Nanobody design against a Bacteroidota periplasmic heavy metal sensor

The site on this periplasmic heavy metal sensor from Bacteroidota posed a problem of mixed chemistry. It was a mostly helical surface on which alanine, valine, leucine and isoleucine lay among numerous lysines and a few aspartates. A binder had to cover nonpolar patches without burying the neighbouring charges unpaired. All structures and binding outcomes described here were computed, and none is an experimental finding.

Target sequence: MKIRFFTLAITCIAVQVLTAQSPYSPYGCLHEKAEEMKADKVAFVTERVGFTTNEAALFWIQYNEFETEMKKLKAIERATKQSLTKDSDEKDYAKVLKVMSDIEKKRFELKTRYFEKYKKILSSEKLFLYYQAEKEYRRFLLDKIAQKGTGKGLPTECMKNKNSR

Starting nanobody, 122 residues: QVQLQESGGGLVQAGGSLRLSCAVSGSFRIPLAVDWYRQAPGKQRELVASLSFEDFTDYADSVKGRFTITRDNAKNTVYLQMNSLKPEDTAVYYCHALVLLRGPGPRAKFYWGQGTQVTVSS

The predicted pose of the binder on its target:
């Protein structure tokens, strides 16, 4: 199944949802795909790191909190960039650049804070394996997209139905 | 609708202090960045201080150590505390915000306040 729409559609769909009213929000279909990808990630990472039951229960709570905060920053970044129009002036661009810079600083702070929280749950070996598994999951998704592009096409749920658009 | 309302300007002697307020009202989620600009007669508006939604601050060199930008989230108000005022601080002070709006999906817009006069006598 192609993941291509996930990257492109997040950008395009955020713009479309902000500027247009339709009987169906394209975010509905993309939201469902994002939740499926998250469940696949949990299984993929859990198997590769070898979480105990207690470790998994504590770790995934912290991970979900981290991802929620990162998603908020990504949404803010998108909104900030999209505030610029052809009528924007130098002060508007300067303010957008400043906000984007502050977002990157906050991303770094979040990564550092949750690294320290993960250290309280996992051994150093398991935490290293977690970061390695996340990188590998990204590669796995890219390979899955390449394989599906040879014959399967886009997810049927997203291609039809007024709700998928 | 989002509106920005400045207050707290006035006449003050050199060496004195003032606190400006920028109240944000209307339908919004969060001010992403709130800045104070000033414009002296015959000059362009210049940035004085900025405050981001994560409380990162920045200041013009001419006001560092004298001015402090803060906020009160309960009142949706951003303050500019101005200490050790000088005659060259005389200007109309404007707040300028990039505000994340309510509604479906993330949207943000720029807003200006009307300005408040600060006059520093020598």
């Amino acid at each position: 199944m192609k993941i291509r729409f996930f990257t492109l559609a997040i950008t395009c769909i955020a713009v479309q949802v902000l500027t247009a009213q339709s009987p169906y929000s394209p975010y509905g279909c993309l939201h469902e795909k994002a939740e499926e990808m998250k469940a696949d990630k949990v299984a993929f990472v859990t198997e590769r790191v070898g979480f105990t039951t207690n470790e998994a229960a504590l770790f995934w709570i912290q991970y979900n909190e981290f991802e929620t905060e990162m998603k908020k920053l990504k949404a803010i970044e998108r909104a900030t960039k999209q505030s610029l129009t052809k009528d924007s002036d130098e002060k508007d661009y300067a303010k957008v650049l400043k906000v984007m810079s502050d977002i990157e600083k906050k991303r770094f702070e979040l990564k550092t804070r949750y690294f320290e929280k993960y250290k309280k749950i996992l051994s150093s070996e398991k935490l290293f394996l977690y970061y390695q598994a996340e990188k590998e999951y990204r590669r796995f998704l890219l390979d899955k997209i390449a394989q599906k592009g040879t014959g399967k096409g886009l997810p049927t749920e997203c291609m039809k139905n007024k709700n998928s658009r | 609708q989002v509106q920005l309302q400045e207050s707290g300007g006035g006449l003050v002697q050199a060496g004195g202090s003032l606190r400006l307020s920028c109240a944000v009202s209307g339908s919004f989620r969060i001010p992403l960045a709130v800045d104070w600009y000033r414009q002296a007669p015959g000059k362009q508006r210049e940035l004085v201080a900025s405050l981001s939604f994560e409380d990162f601050t920045d200041y013009a060199d001419s006001v560092k150590g004298r001015f402090t930008i803060t906020r009160d989230n309960a009142k949706n108000t951003v303050y500019l505390q101005m200490n050790s005022l000088k005659p060259e601080d005389t200007a109309v002070y404007y707040c300028h915000a990039l505000v994340l709006l309510r509604g479906p999906g993330p949207r943000a817009k720029f807003y200006w306040g009307q300005g408040t006069q600060v006059t520093v006598s020598s």

Residues are numbered sequentially along each chain, not by an antibody numbering scheme. The starting nanobody could not be placed on the target with confidence. It served as the first lead, and a script made each variant by editing the current lead.

Variant 1. D35M/S52Y replaced an acid in the binder's CDR1 with methionine and a small polar residue in CDR2 with tyrosine. With the starting pose uncertain, neither old residue had a known partner. The prediction for this pair was worse binding, and the starting design remained the lead. The variant had no reliable pose either, so contacts could not explain the decline or assign it to one edit.

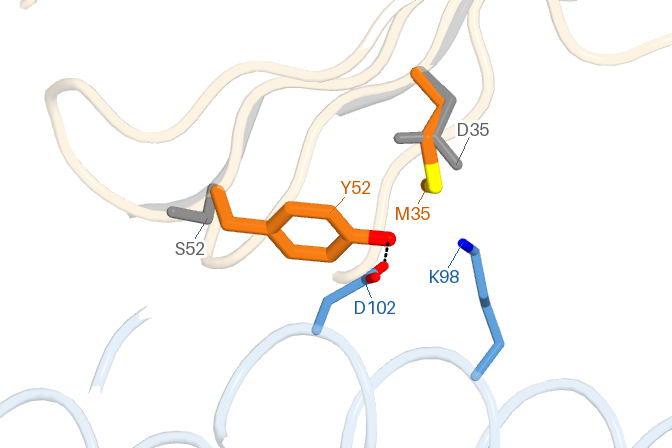
D35M/S52Y near target Lys98 and Asp102, with the old binder laid onto the new pose; in the close-ups, old side chains are gray, new ones orange and target residues blue. Throughout, dashed lines are the polar contacts of just the one model drawn; a bond that most other predictions lack is treated as absent in the text.

Variant 2. E54L exchanged a CDR2 glutamate, which also had no assignable contacts, for leucine. Introducing it increased the predicted affinity, and the variant became the current lead. A pose was now defined, with binder Leu54 lying against target Asp102, Ile103 and Lys106. Leucine could plausibly cover the isoleucine and the hydrocarbon stem of the lysine, whereas glutamate would have brought a negative charge close to Asp102. Because the edit was made alone, the gain belonged to this position.

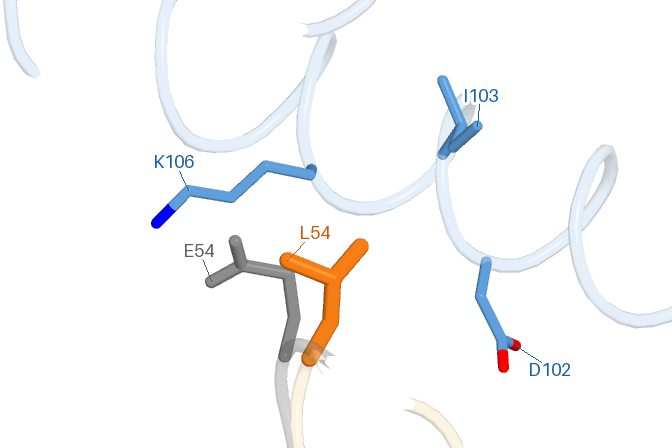
E54L beside target Asp102, Ile103 and Lys106.

Variant 3. L32P/A108F altered two nonpolar contacts: binder Leu32 in CDR1 had rested on target Ile76, and binder Ala108 in CDR3 on target Ala79. The edited binder was predicted to bind far less readily and was set aside. No dependable pose remained. Proline may have distorted CDR1 while giving up the leucine contact, or phenylalanine may have been too large for a spot where two alanines had met. The pair did not distinguish these possibilities.

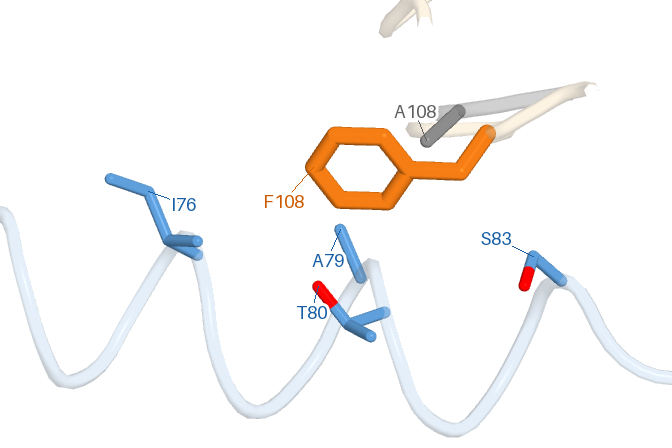
A108F with target Ile76, Ala79, Thr80 and Ser83.

Variant 4. D58I/A108S removed the salt bridge between binder Asp58 in CDR2 and target Lys98, and added a hydroxyl to binder Ala108, the neighbour of target Ala79. Predicted binding stayed about level, so the lead did not change. Binder Ile58 still met Lys98, now through packing. Binder Ser108 formed a hydrogen bond to the backbone of target Ala79, and its own backbone formed one to target Gln82. The salt bridge appeared replaceable and serine appeared small enough to fit, although opposing effects of the two edits could have cancelled.

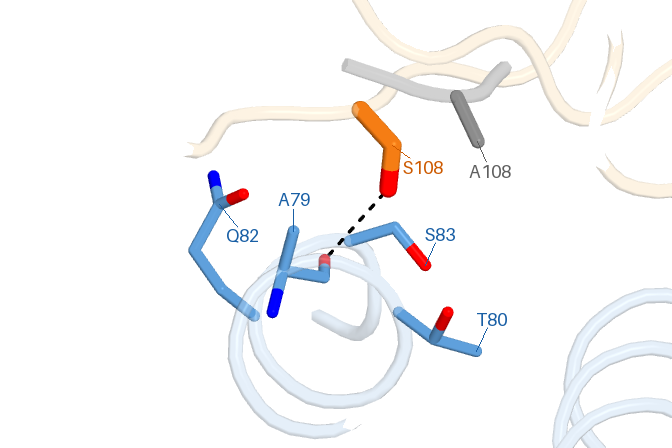
A108S with target Ala79, Thr80, Gln82 and Ser83.

Variant 5. L32M/A108V made milder changes to the binder residues that packed against target Ile76 and Ala79, respectively. Computed affinity fell far below that of the current lead, which was kept. The model could no longer settle on a pose. Both new residues were nonpolar, which suggested that shape mattered: methionine is longer and more flexible than leucine, and valine branches right beside the backbone. Either could have been responsible.

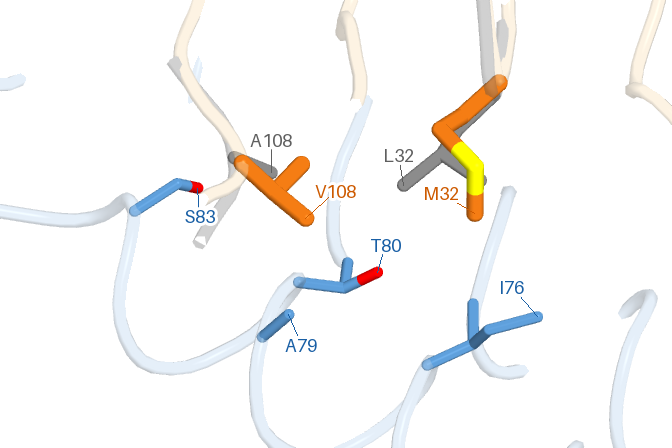
L32M/A108V laid onto the earlier design's pose, with target Ile76, Ala79, Thr80 and Ser83.

Variant 6. S52D/P106A changed binder Ser52, which had packed against and hydrogen-bonded to target Asp102, and binder Pro106 in CDR3, which had lain on target Ala75. Relative to the current lead, the pair strengthened the predicted association, and both edits were carried forward. The pose moved. Binder Asp52 sat against target Asp102 despite their like charges, and binder Ala106 only grazed target Ala79 and Gln82. The binder also lost the salt bridge from Asp58 to target Lys98 and the packing of His96 on target Lys95. These contacts did not account for the gain, and the two edits shared the credit.

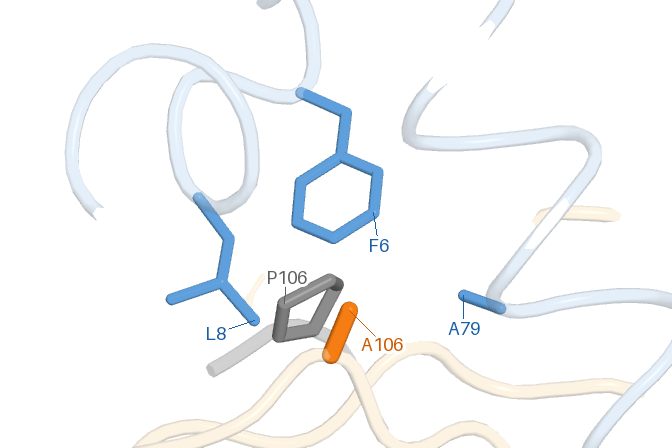
P106A with target Phe6, Leu8 and Ala79, the old binder laid onto the new pose.

Variant 7. D52K/A106I reversed the charge of the binder residue next to target Asp102 and enlarged the alanine that brushed target Ala79 and Gln82. The predicted result was much worse, and neither edit was kept. No trustworthy pose emerged. Lysine might have been expected to pair with Asp102, but target Lys98 was also in this region and could have repelled it. Alternatively, the branched isoleucine may have crowded CDR3 against the helix.

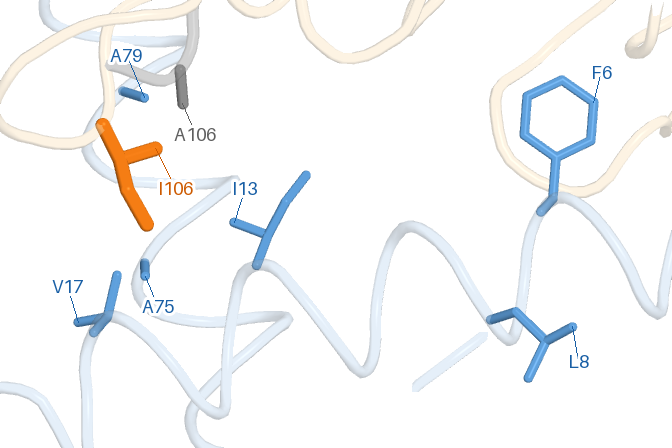
A106I with target Phe6, Leu8, Ile13, Val17, Ala75 and Ala79.

Variant 8. A106P/F110L restored proline in place of the lightly touching binder Ala106 and shortened binder Phe110 in CDR3, which had packed against target Asp92, Lys95 and Val96. These edits left the predicted affinity essentially unchanged, and the lead stood. In a shifted pose, binder Pro106 returned to target Ala75, while binder Leu110 met target Ser83, Asp92 and Lys95. Binder His96 gained packing on target Lys91 and Asp92, along with a hydrogen bond to the latter. The new contacts may simply have balanced the loss of the aromatic ring.

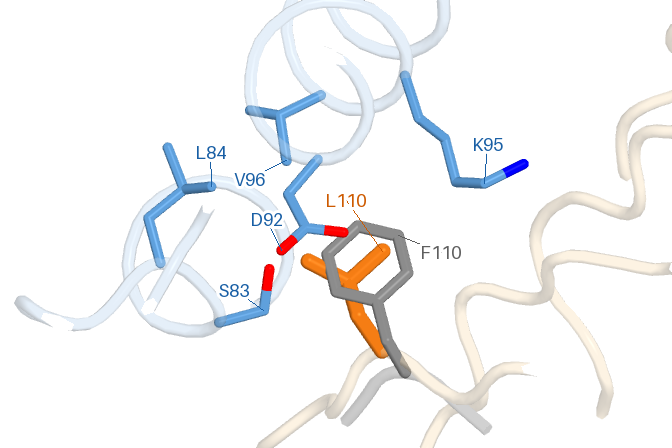
F110L with target Ser83, Leu84, Asp92, Lys95 and Val96.

Variant 9. I30V/L98D trimmed binder Ile30 in CDR1, which had no persistent target contact, and put an acid in place of binder Leu98 in CDR3, which had lightly touched target Thr80 and Ser83. The binder was now expected to bind much less readily, so the variant was dropped. Its pose became uncertain. Aspartate was the likelier cause, since a charge enclosed at an interface loses water and needs a partner in return. An effect of Val30 on the shape of CDR1 could not be excluded.

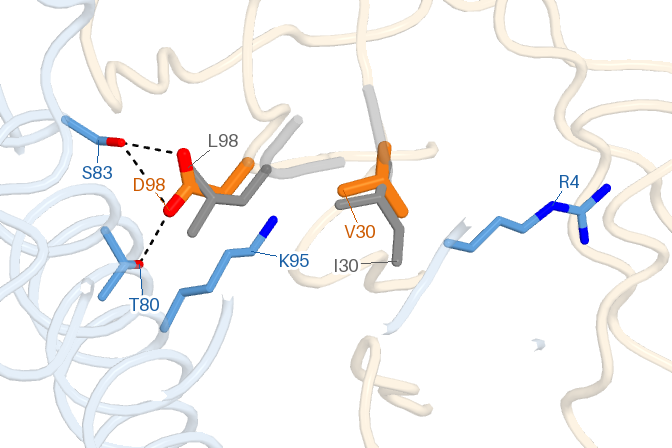
I30V/L98D with target Arg4, Thr80, Ser83 and Lys95.

Variant 10. A108V/F110Y enlarged binder Ala108, then in marginal contact with target Ala79 and Ser83, and added a hydroxyl to the ring that lay on target Asp92, Lys95 and Val96. Modelled binding dropped steeply, and the current lead was retained. Again the binder could not be placed reliably. Valine at binder position 108 had now accompanied a large loss with two different partner edits, which made crowding there a reasonable inference. Tyrosine was not tested separately.

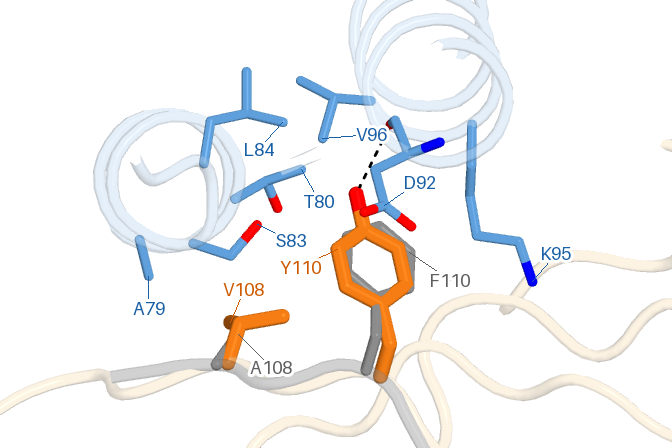
A108V/F110Y with target Ala79, Thr80, Ser83, Leu84, Asp92, Lys95 and Val96.

Variant 11. F110L was made alone, removing the binder ring that contacted target Asp92, Lys95 and Val96. Predicted affinity showed no real departure from the current lead, and the edit was not adopted. Binder Leu110 kept Asp92 and Lys95 but lost Val96. Binder His96 again packed on target Lys91 and Asp92 and hydrogen-bonded to Asp92. An aromatic ring therefore seemed unnecessary here. The similar result in variant 8 also suggested that proline and alanine were nearly interchangeable at binder position 106, hinting that S52D had mattered more in variant 6.

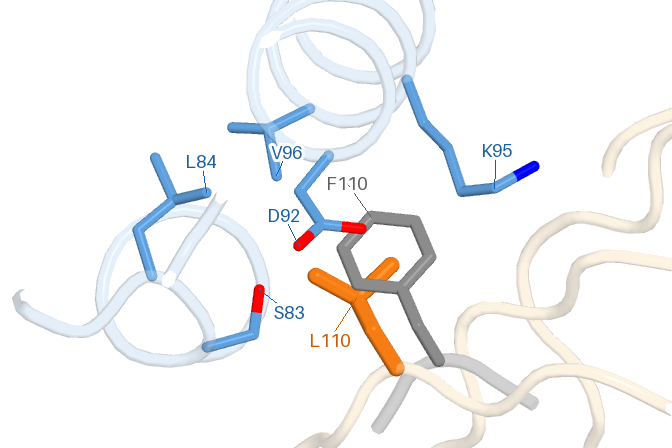
F110L with target Ser83, Leu84, Asp92, Lys95 and Val96.

Variant 12. D58Q/A108L neutralized binder Asp58, by then only glancing off target Lys98, and placed leucine where binder Ala108 skimmed target Ala79 and Ser83. Against the current lead, the predicted association was greatly weakened, and the edits were discarded. There was no credible pose to inspect. Loss of the charge at position 58 had been tolerated in variant 4, though in an earlier lead. Every variant with a side chain larger than serine at binder position 108 had fared very poorly, so bulk there was the more probable cause, although it was never isolated.

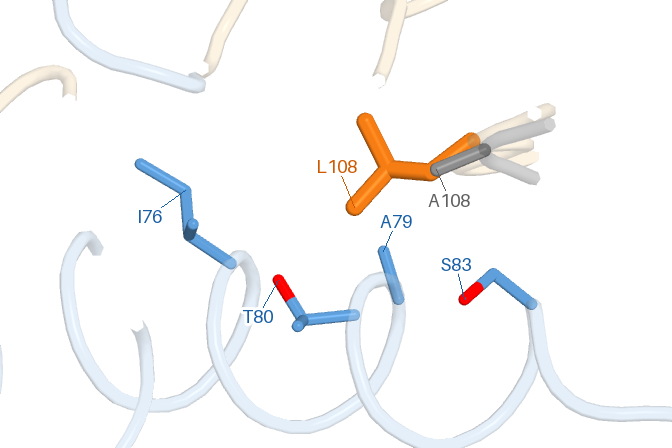
A108L laid onto the earlier design's pose, with target Ile76, Ala79, Thr80 and Ser83.

Variant 13. G103L/F110L changed binder Gly103 in CDR3, which had no lasting contact with the target, together with the phenylalanine on target Asp92, Lys95 and Val96. The prediction was for better binding, and this variant became the current lead. Binder Leu103 made no steady contact either, and binder Leu110 packed on target Ser83, Asp92 and Lys95. As the pose shifted, binder Asp52 gained a salt bridge to target Lys98, and binder Phe53 gained packing on target Leu73 and Asp102. Binder Ala33, Leu54 and Phe56 lost their contacts with target Lys95, Ile103 and Asp102, respectively. Since F110L alone had been neutral, the gain pointed to G103L, by itself or in combination. Replacing a flexible glycine may have restricted CDR3 to a more suitable shape.

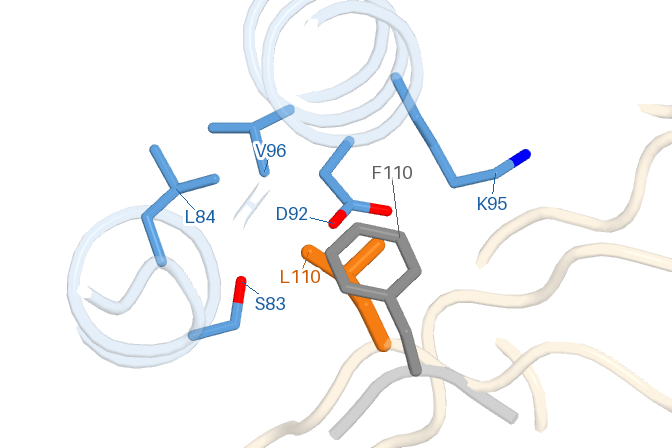
F110L with target Ser83, Leu84, Asp92, Lys95 and Val96.

Variant 14. F56S/P104E made two binder residues polar, one in CDR2 and one in CDR3, neither of which was in steady contact with the target. The pair raised the predicted affinity and was carried forward. The new side chains also stayed clear of the target. Elsewhere, binder Ala33 regained target Lys95 and framework Trp112 formed a hydrogen bond to target Asp89, while binder His96 lost its packing on target Asp92. The benefit was presumably indirect, perhaps through loop shape or a more negative binder facing a lysine-rich surface. Neither edit could be credited alone.

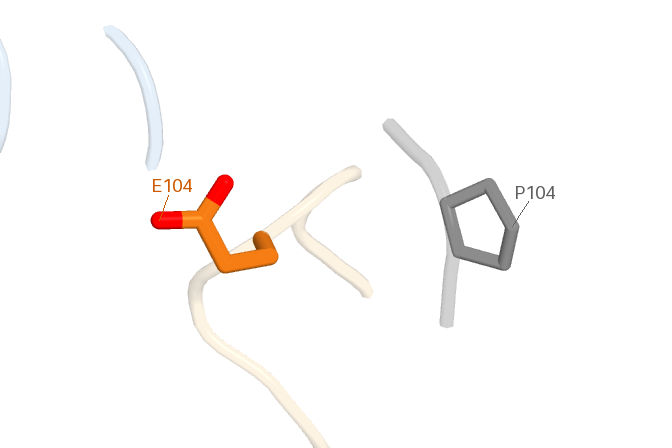
P104E with the old binder laid onto the new pose and no target residue close enough to be drawn.

Variant 15. L98K/R107S replaced binder Leu98, now packed against target Thr80 and Val99, and binder Arg107, which had just reached target Ala79. The binder was predicted to bind far less readily, and the current lead was kept. A well-defined pose was again lost. Charges of both signs at binder position 98 had now accompanied large losses, consistent with a need for a nonpolar side chain there. The removal of Arg107 might also have contributed.

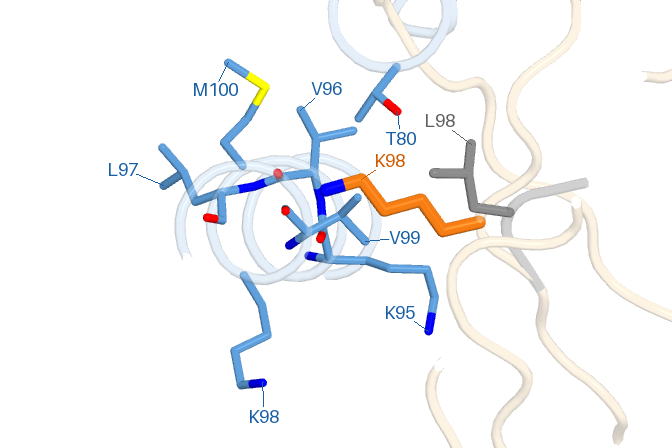
L98K laid onto the earlier design's pose, with target residues including Thr80, Lys95, Lys98 and Val99.

The best design overall was variant 14, which carried S52D/E54L/F56S/G103L/P104E/P106A/F110L. It was predicted to bind far better than the starting nanobody, and its interface was modelled with confidence.

Final sequence: QVQLQESGGGLVQAGGSLRLSCAVSGSFRIPLAVDWYRQAPGKQRELVASLDFLDSTDYADSVKGRFTITRDNAKNTVYLQMNSLKPEDTAVYYCHALVLLRLEGARAKLYWGQGTQVTVSS

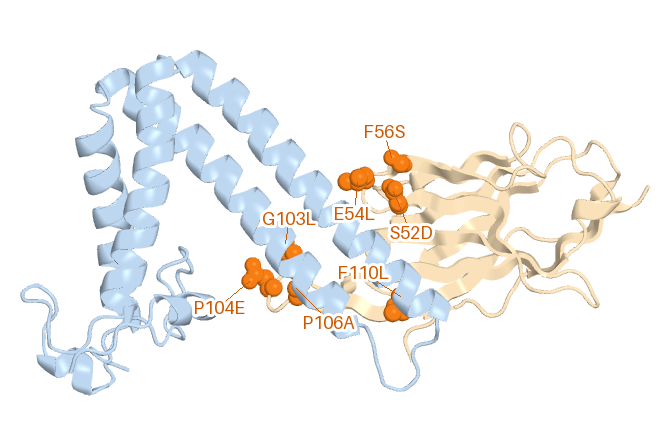
The whole final complex, with the target pale blue, the binder pale orange and the side chains that differ from the start as orange spheres.

The predictions favored a nonpolar centre to the interface. Binder Leu32 covered target Ile76, Phe53 covered target Leu73, Ile76, Asp102 and Ile103, and Leu98 covered target Thr80 and Val99. Leucine was preferred to glutamate at binder position 54, where it finally lay on target Asp102, Lys105 and Lys106. Opposite target Ala75 and Ala79, compact side chains were favored: alanine or proline at binder position 106, and alanine or serine at 108. Position 110 accepted leucine or phenylalanine against target Asp92 and Lys95.

The target's charged residues were met by both pairing and packing. Binder Asp35 and Asp52 formed salt bridges with target Lys95 and Lys98, respectively, although Asp52 remained close to target Asp102. Binder His96 hydrogen-bonded to target Asp92 and, through a backbone contact, to Lys95, while Trp112 bonded to target Asp89. His96, Trp112 and framework Tyr37 all packed on target Lys91, and Ala33 on Lys95. Most of these supporting residues were never varied, so their roles rested on the modelled structure alone.

The predictions argued most consistently against bulk at binder position 108 and charge at 98. They also gave reason for caution about replacing Leu32 or Asp35, or placing lysine or tyrosine at 52 or isoleucine at 106, though all of these warnings came from paired edits. Away from the contacts, they favored keeping binder Leu103 and the Ser56 and Glu104 pair, whose apparent benefit came without steady contact with the target.